Client: My target has a loop phenylalanine that offers a binder both its ring and its backbone. The protein is human ferredoxin-fold anticodon-binding domain-containing protein 1 (FDXACB1).

The target sequence is: LYPPCYVHDVSFWIDQKKGFDELEFHTVARAVSQDTIISIQFLSRFQHPKTQQVSLCYRLTYQTCDKALTQQQVASMQSQFRKEIQQHLYVIPR

My starting antibody Fv is: VH: QVQLVQSGAEVKKPGATVKISCKVSGYTFTDYYMHWVQQAPGKGLEWMGRVDPEDGETKYDPKFQGRVTITADTSTDTAYMELSSLRSEDTAVYYCARDYYGDISYWRYFDYWGQGTLVTVSS VL: DIVMTQSPDSLAVSLGERATINCKSSQSVLWSSDNKNYLAWYQQKPGQPPKLLIYWASTRESGVPDRFSGSGSGTDFTLTISSLQAEDVAVYYCQQYYSTPTFGQGTKLEQL

Consultant: That residue is F20. Every structure and outcome here is predicted, with no binding measurements involved. Numbering is sequential along each chain; binder residues carry VH or VL, and the rest are the target's.

At the start, VH I104 and VH Y106 form backbone hydrogen bonds with F20, while acidic CDR-H2 residues pair with K17 and K18. VL W31 packs against and hydrogen-bonds to E22, and VL S33 rests on F42. Each round is judged against the reference, the best design so far.

Client: Give me a call on VL Q27→E + VL W31→Y: keep, cut, or indifferent?

Consultant: Indifferent; predicted binding is flat, so the reference stays. In CDR-L1, tyrosine preserves the packing against E22 and hydrogen-bonds to the F20 and E22 backbones. VL position 27 makes no lasting contact either way.

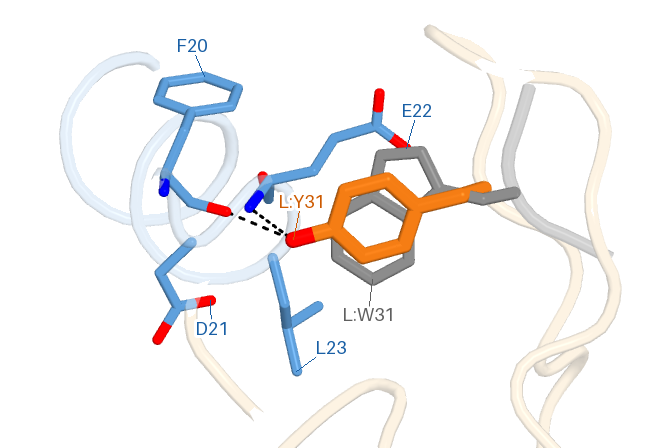
VL W31→Y near F20 and E22, with the old side chain gray, the new one orange and target residues blue. Each close-up shows one of several predicted models, with close polar atoms joined by dashes; a bond that most other predictions lack is treated as absent in the text.

Client: If we introduce VL W31→Y + VL T100→Y, should the binder improve?

Consultant: No, expect no meaningful change. VL Y31 lies against E22 without tryptophan's hydrogen bond, and VL Y100 in CDR-L3 stays off the target. Neither is kept.

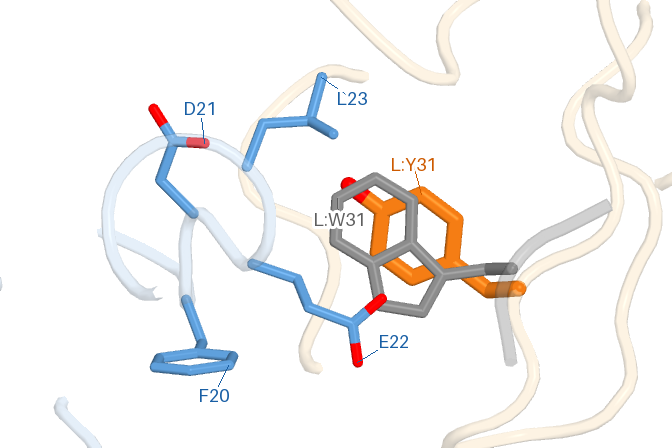
VL W31→Y beside F20, E22 and L23.

Client: What verdict would you give VL W31→Y + VL S99→D?

Consultant: Neutral; modelled binding is level, and the reference stands. The tyrosine bonds to the target backbone again, and VL D99 sits more firmly against L23 than serine does. Extra contacts need not mean a better design.

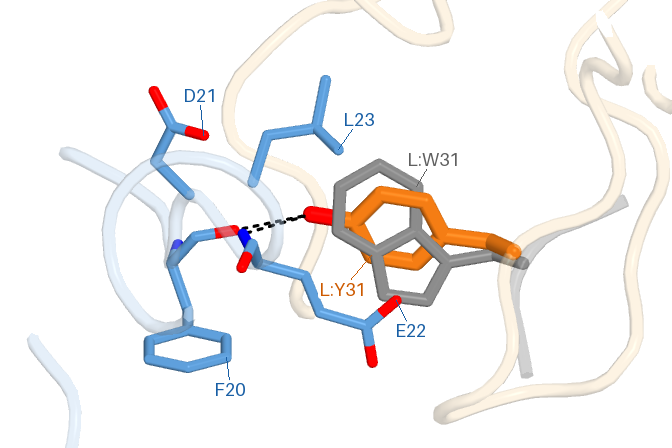
VL W31→Y with F20 through L23.

Client: Would VL W31→F hurt the binder's grip?

Consultant: No, it is predicted to improve it, and becomes the reference. Phenylalanine keeps the E22 packing but cannot hydrogen-bond through its ring, while the VL S32 backbone gains a bond to E22. A compact, nonpolar ring may let the loop settle better.

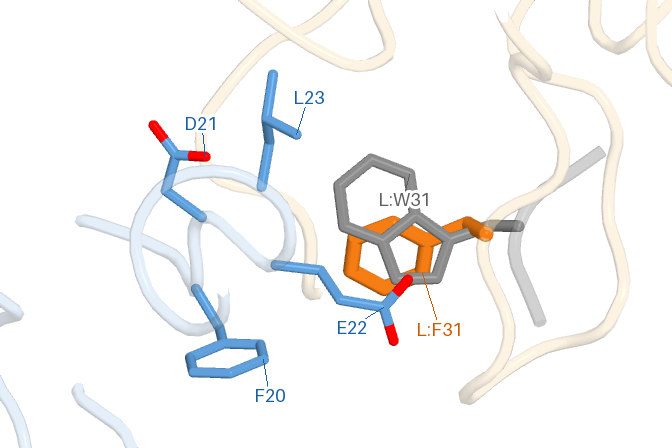
VL W31→F near F20 and E22.

Client: What is the impact of VL F31→Y + VL T59→E?

Consultant: Computed binding strength decreases, so both are dropped. The ring still meets E22, but VL Y98 loses its hydrogen bond there. VL E59 in CDR-L2 has no stable contact, and either mutation could be responsible.

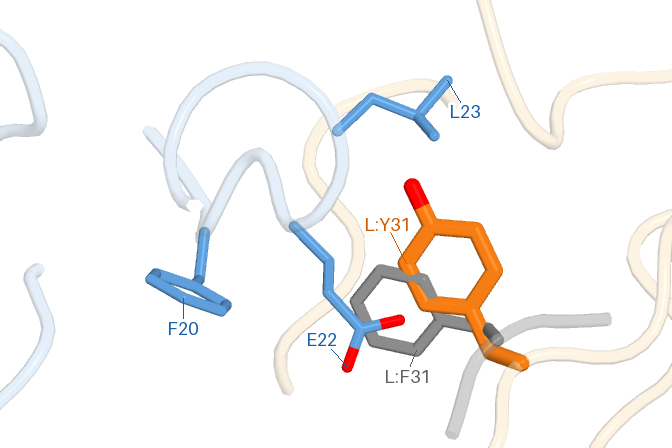
VL F31→Y beside F20, E22 and L23.

Client: Should I expect VH T30→E + VL Q27→V to boost binding?

Consultant: No, expect no change, and keep the reference. VH position 30 in CDR-H1 bonds to K17 through its backbone, which glutamate preserves. VL V27 gives up only a faint touch on L23.

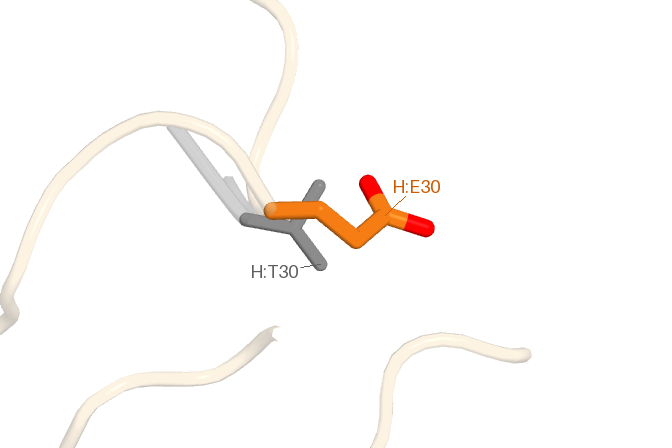
VH T30→E, with no target residue close enough to show.

Client: Keep, cut, or indifferent on VL F31→Y + VL S32→H?

Consultant: Indifferent; predicted binding holds, and neither carries forward. Tyrosine adds bonds to the F20 and E22 backbones. Histidine retains serine's backbone bond to E22 but not its side-chain bond, so gains and losses may cancel.

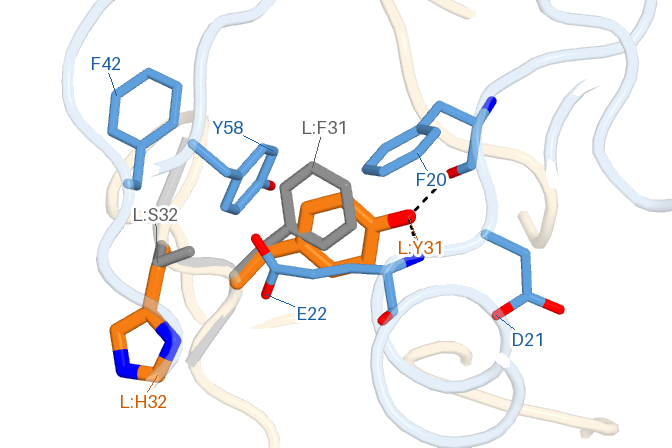
VL F31→Y + VL S32→H near F20, E22 and F42.

Client: Would VL F31→Y + VL S33→L improve the binder?

Consultant: Yes, improvement is expected, and this becomes the reference. Leucine reaches both F20 and F42, where serine meets only F42, and tyrosine hydrogen-bonds to E22. Covering aromatic rings with a nonpolar side chain plausibly helps, though the mutations are not separated here.

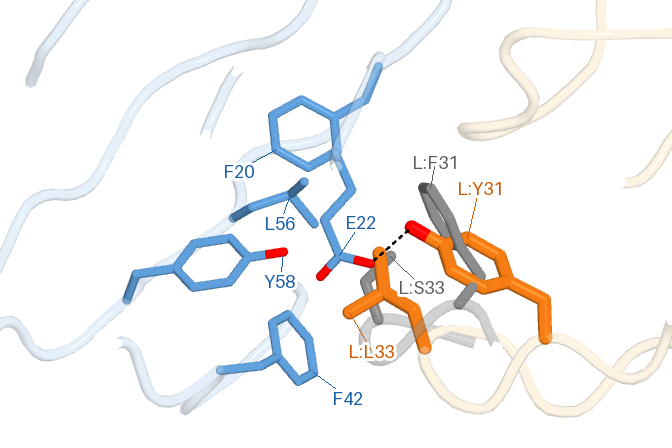
VL F31→Y + VL S33→L among F20, E22 and F42.

Client: Your verdict on VL S32→N + VL L33→S?

Consultant: Unfavourable; predicted binding goes down, so the reference holds. Serine gives up leucine's contact with F20, asparagine only grazes F42, and VL Y31 loses its bond to E22.

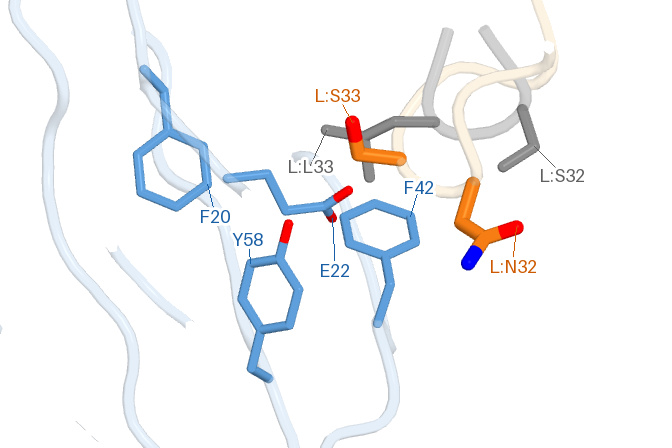
VL S32→N + VL L33→S near F20, E22 and F42.

Client: Would VL L33→P weaken the grip?

Consultant: No, the modelled grip improves, and proline joins the reference. It keeps F42 and trades F20 for L56, while VH Y106 regains its backbone bond with F20. Proline probably suits this hydrophobic patch by combining a nonpolar ring with a restrained backbone.

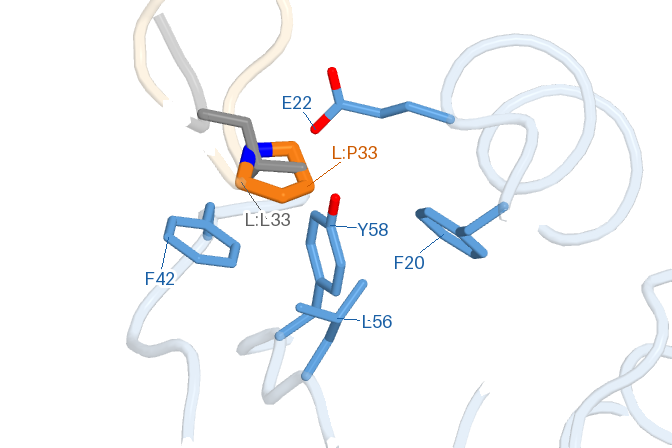
VL L33→P beside F20, F42 and L56.

Client: How does VL P33→S + VL T100→H affect binding strength?

Consultant: It falls sharply in the prediction, so neither is kept. Serine hydrogen-bonds to E22 but leaves L56, and VL H100 makes no steady contact. Polar bonds seem a poor substitute for proline's fit.

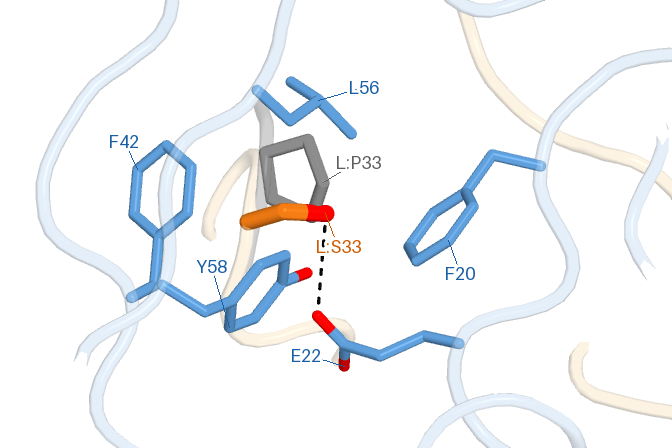
VL P33→S near E22, F42 and L56.

Client: Is a boost likely from VL P33→S + VL P101→W?

Consultant: No, expect a large decline; the reference stays. Serine again forfeits L56, and VL W101 does not engage the target. The shared loss of VL P33 is the likeliest cause of both drops, though the partner mutations may contribute.

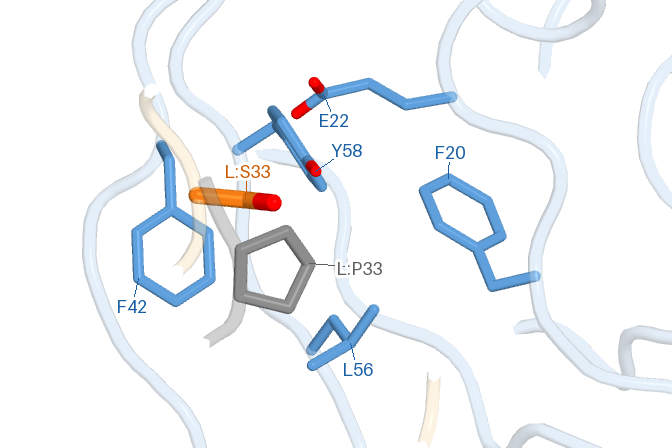
VL P33→S with F20, E22, F42 and L56.

Client: What is your call on VH T30→E + VL D34→Y + VL S99→W?

Consultant: Cut; predicted binding worsens greatly. VL Y34 gains packing and a hydrogen bond at R45, VL W99 still meets L23, and VH E30 keeps the K17 bond. However, VH Y106 loses its backbone bond to F20, and VH E57 its bond to Y90. The added bulk may shift the binder.

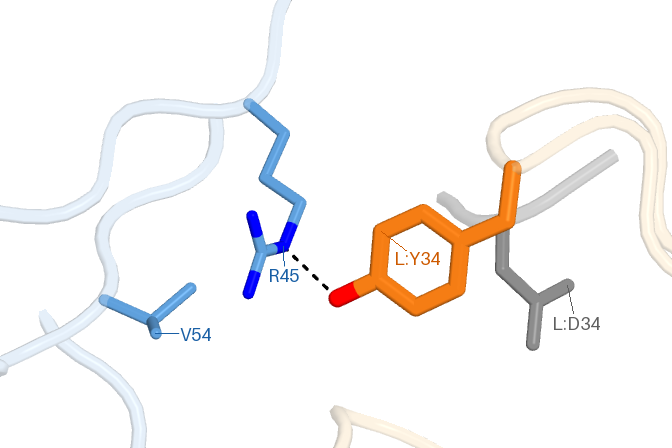
VL D34→Y beside R45 and V54.

Client: Should we expect improvement from VL Y31→W + VL W56→Y?

Consultant: No, expect a decline, so both are set aside. Tryptophan contacts F20 and E22 but lacks tyrosine's bond to the F20 backbone, and VH Y106 loses its own bond there. VL Y56 is off the interface, which makes the larger ring the likelier cause.

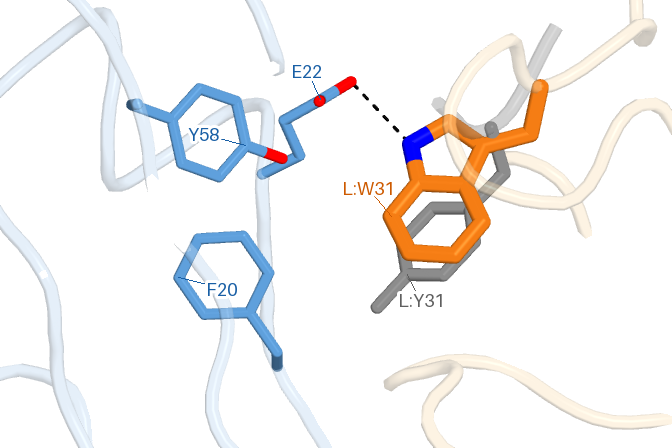
VL Y31→W near F20, E22 and Y58.

Client: How would you judge VH G102→P + VL W56→Y + VL T59→Y?

Consultant: Favourable; computed binding goes up, and all three enter the reference. None holds a steady contact, so contacts do not explain the gain. Proline might stiffen CDR-H3, but its effect is not isolated.

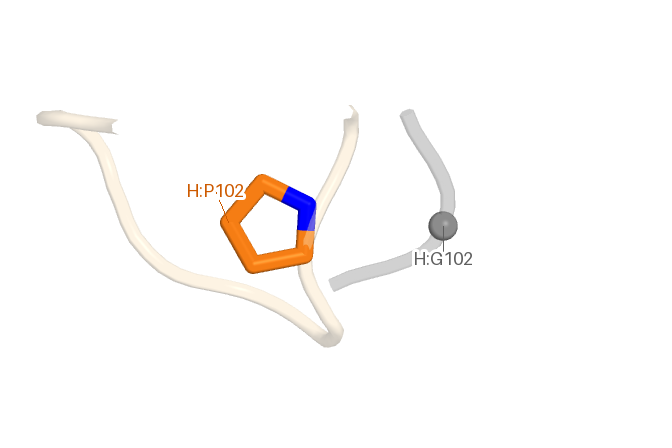
VH G102→P, with the old binder laid onto the new pose and no target residue close enough to show.

Client: Would VH R50→W + VL Y59→T + VL S99→A hurt the grip?

Consultant: No, binding is predicted to hold steady, and the reference is unchanged. Alanine preserves the L23 contact, VH position 50 loses only a glancing touch on K18, and VL T59 stays clear. The lost salt bridge from VH D52 to K17 carries no evident net cost.

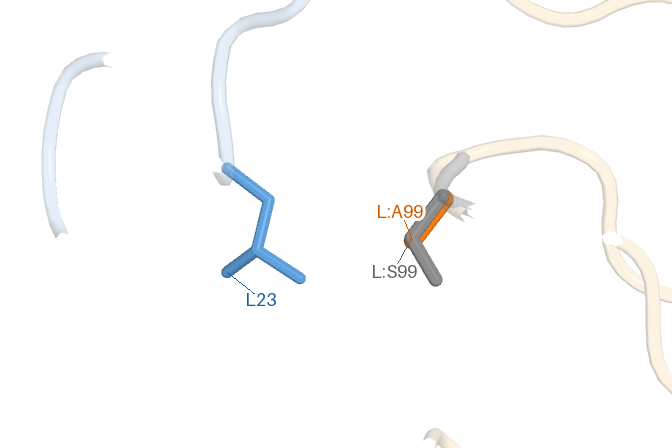
VL S99→A beside L23.

Client: Identify the impact of VH D52→N + VH Y106→E + VL Y31→F + VL S32→F + VL P33→L.

Consultant: Predicted binding strength drops steeply, and the set is discarded. It removes a charge pairing with K17 and K18 and the ring lying along G19 to D21, while rebuilding CDR-L1. The resulting placement is too uncertain to read new contacts or assign blame.

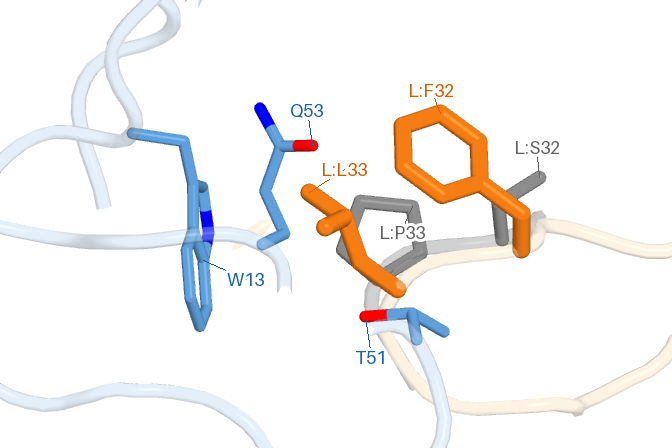
VL S32→F + VL P33→L near target W13, T51 and Q53, with the old binder laid onto the new pose.

Client: Should VH E57→Y + VH D103→E + VH I104→L + VL Y31→I + VL P33→Y boost binding?

Consultant: No, expect a decline, and keep the reference. K18 loses its salt bridges to CDR-H2, and VH E103 does not reproduce aspartate's pairing with R45. VL I31 lacks the F20 backbone bond. VH L104 and VL Y33 still find hydrophobic partners, apparently without making up the difference.

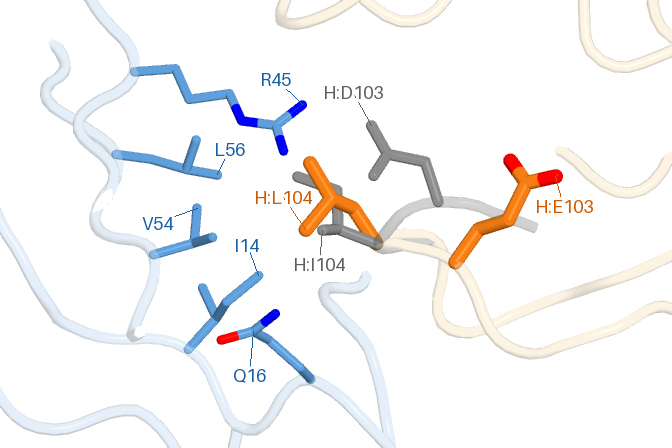
VH D103→E + VH I104→L among I14, Q16, R45 and V54.

Client: Keep, cut, or indifferent on VH T30→D + VL S32→H + VL Y59→T + VL S99→G + VL T100→H?

Consultant: Keep; predicted binding improves, giving a new reference. VL H32 retains serine's contacts with E22 and F42 and adds packing against E22. VH D30 and VL G99 now only brush K17 and L23 respectively, and the other two stay off the target. No single mutation can take the credit.

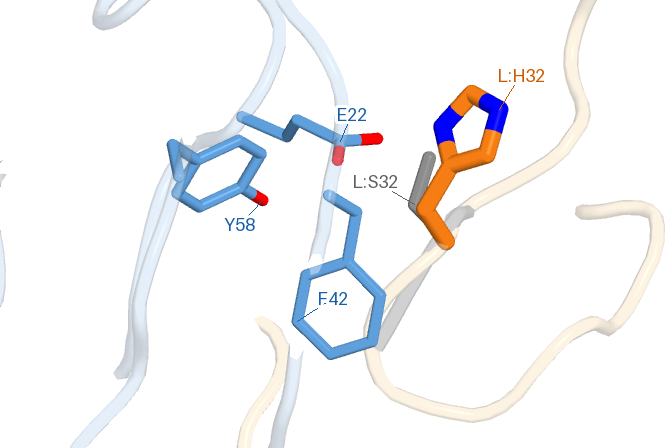
VL S32→H beside E22, F42 and Y58.

Client: Which design is best overall?

Consultant: That one, which is predicted to bind far better than the start. It carries VH T30→D + VH G102→P + VL W31→Y + VL S32→H + VL S33→P + VL W56→Y + VL S99→G + VL T100→H.

Its sequence is: VH: QVQLVQSGAEVKKPGATVKISCKVSGYTFDDYYMHWVQQAPGKGLEWMGRVDPEDGETKYDPKFQGRVTITADTSTDTAYMELSSLRSEDTAVYYCARDYYPDISYWRYFDYWGQGTLVTVSS VL: DIVMTQSPDSLAVSLGERATINCKSSQSVLYHPDNKNYLAWYQQKPGQPPKLLIYYASTRESGVPDRFSGSGSGTDFTLTISSLQAEDVAVYYCQQYYGHPTFGQGTKLEQL

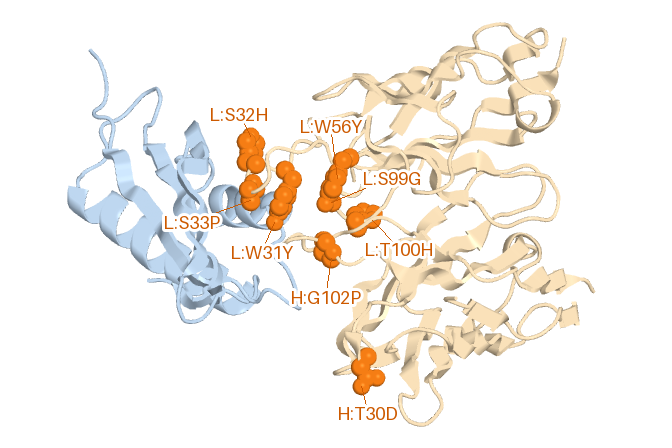
The whole final complex, with the target pale blue, the binder pale orange and side chains that differ from the start as orange spheres.

Client: So what does this target want from a binder?

Consultant: The predictions favour keeping acids opposite its basic residues: VH E54 for K17, VH D52, VH D55 and VH E57 for K18, and VH D103 for R45. Aliphatic VH I104 and aromatic VH Y106 pack on the target while holding the F20 backbone. Support for these comes from contacts and grouped mutations, since none is changed alone.

The clearest preferences lie in CDR-L1. VL position 33 does best with proline against F42 and L56, followed by leucine. VL position 31 suits phenylalanine or tyrosine against E22, though only phenylalanine's advantage over tryptophan is isolated. Serine or histidine at VL position 32 supplies hydrogen bonds to E22, as does VL Y98.

The predictions argue against restoring serine at VL position 33, adding bulk at VL positions 34 and 99 together, and mutation sets that strip the salt bridges or the VH Y106 ring.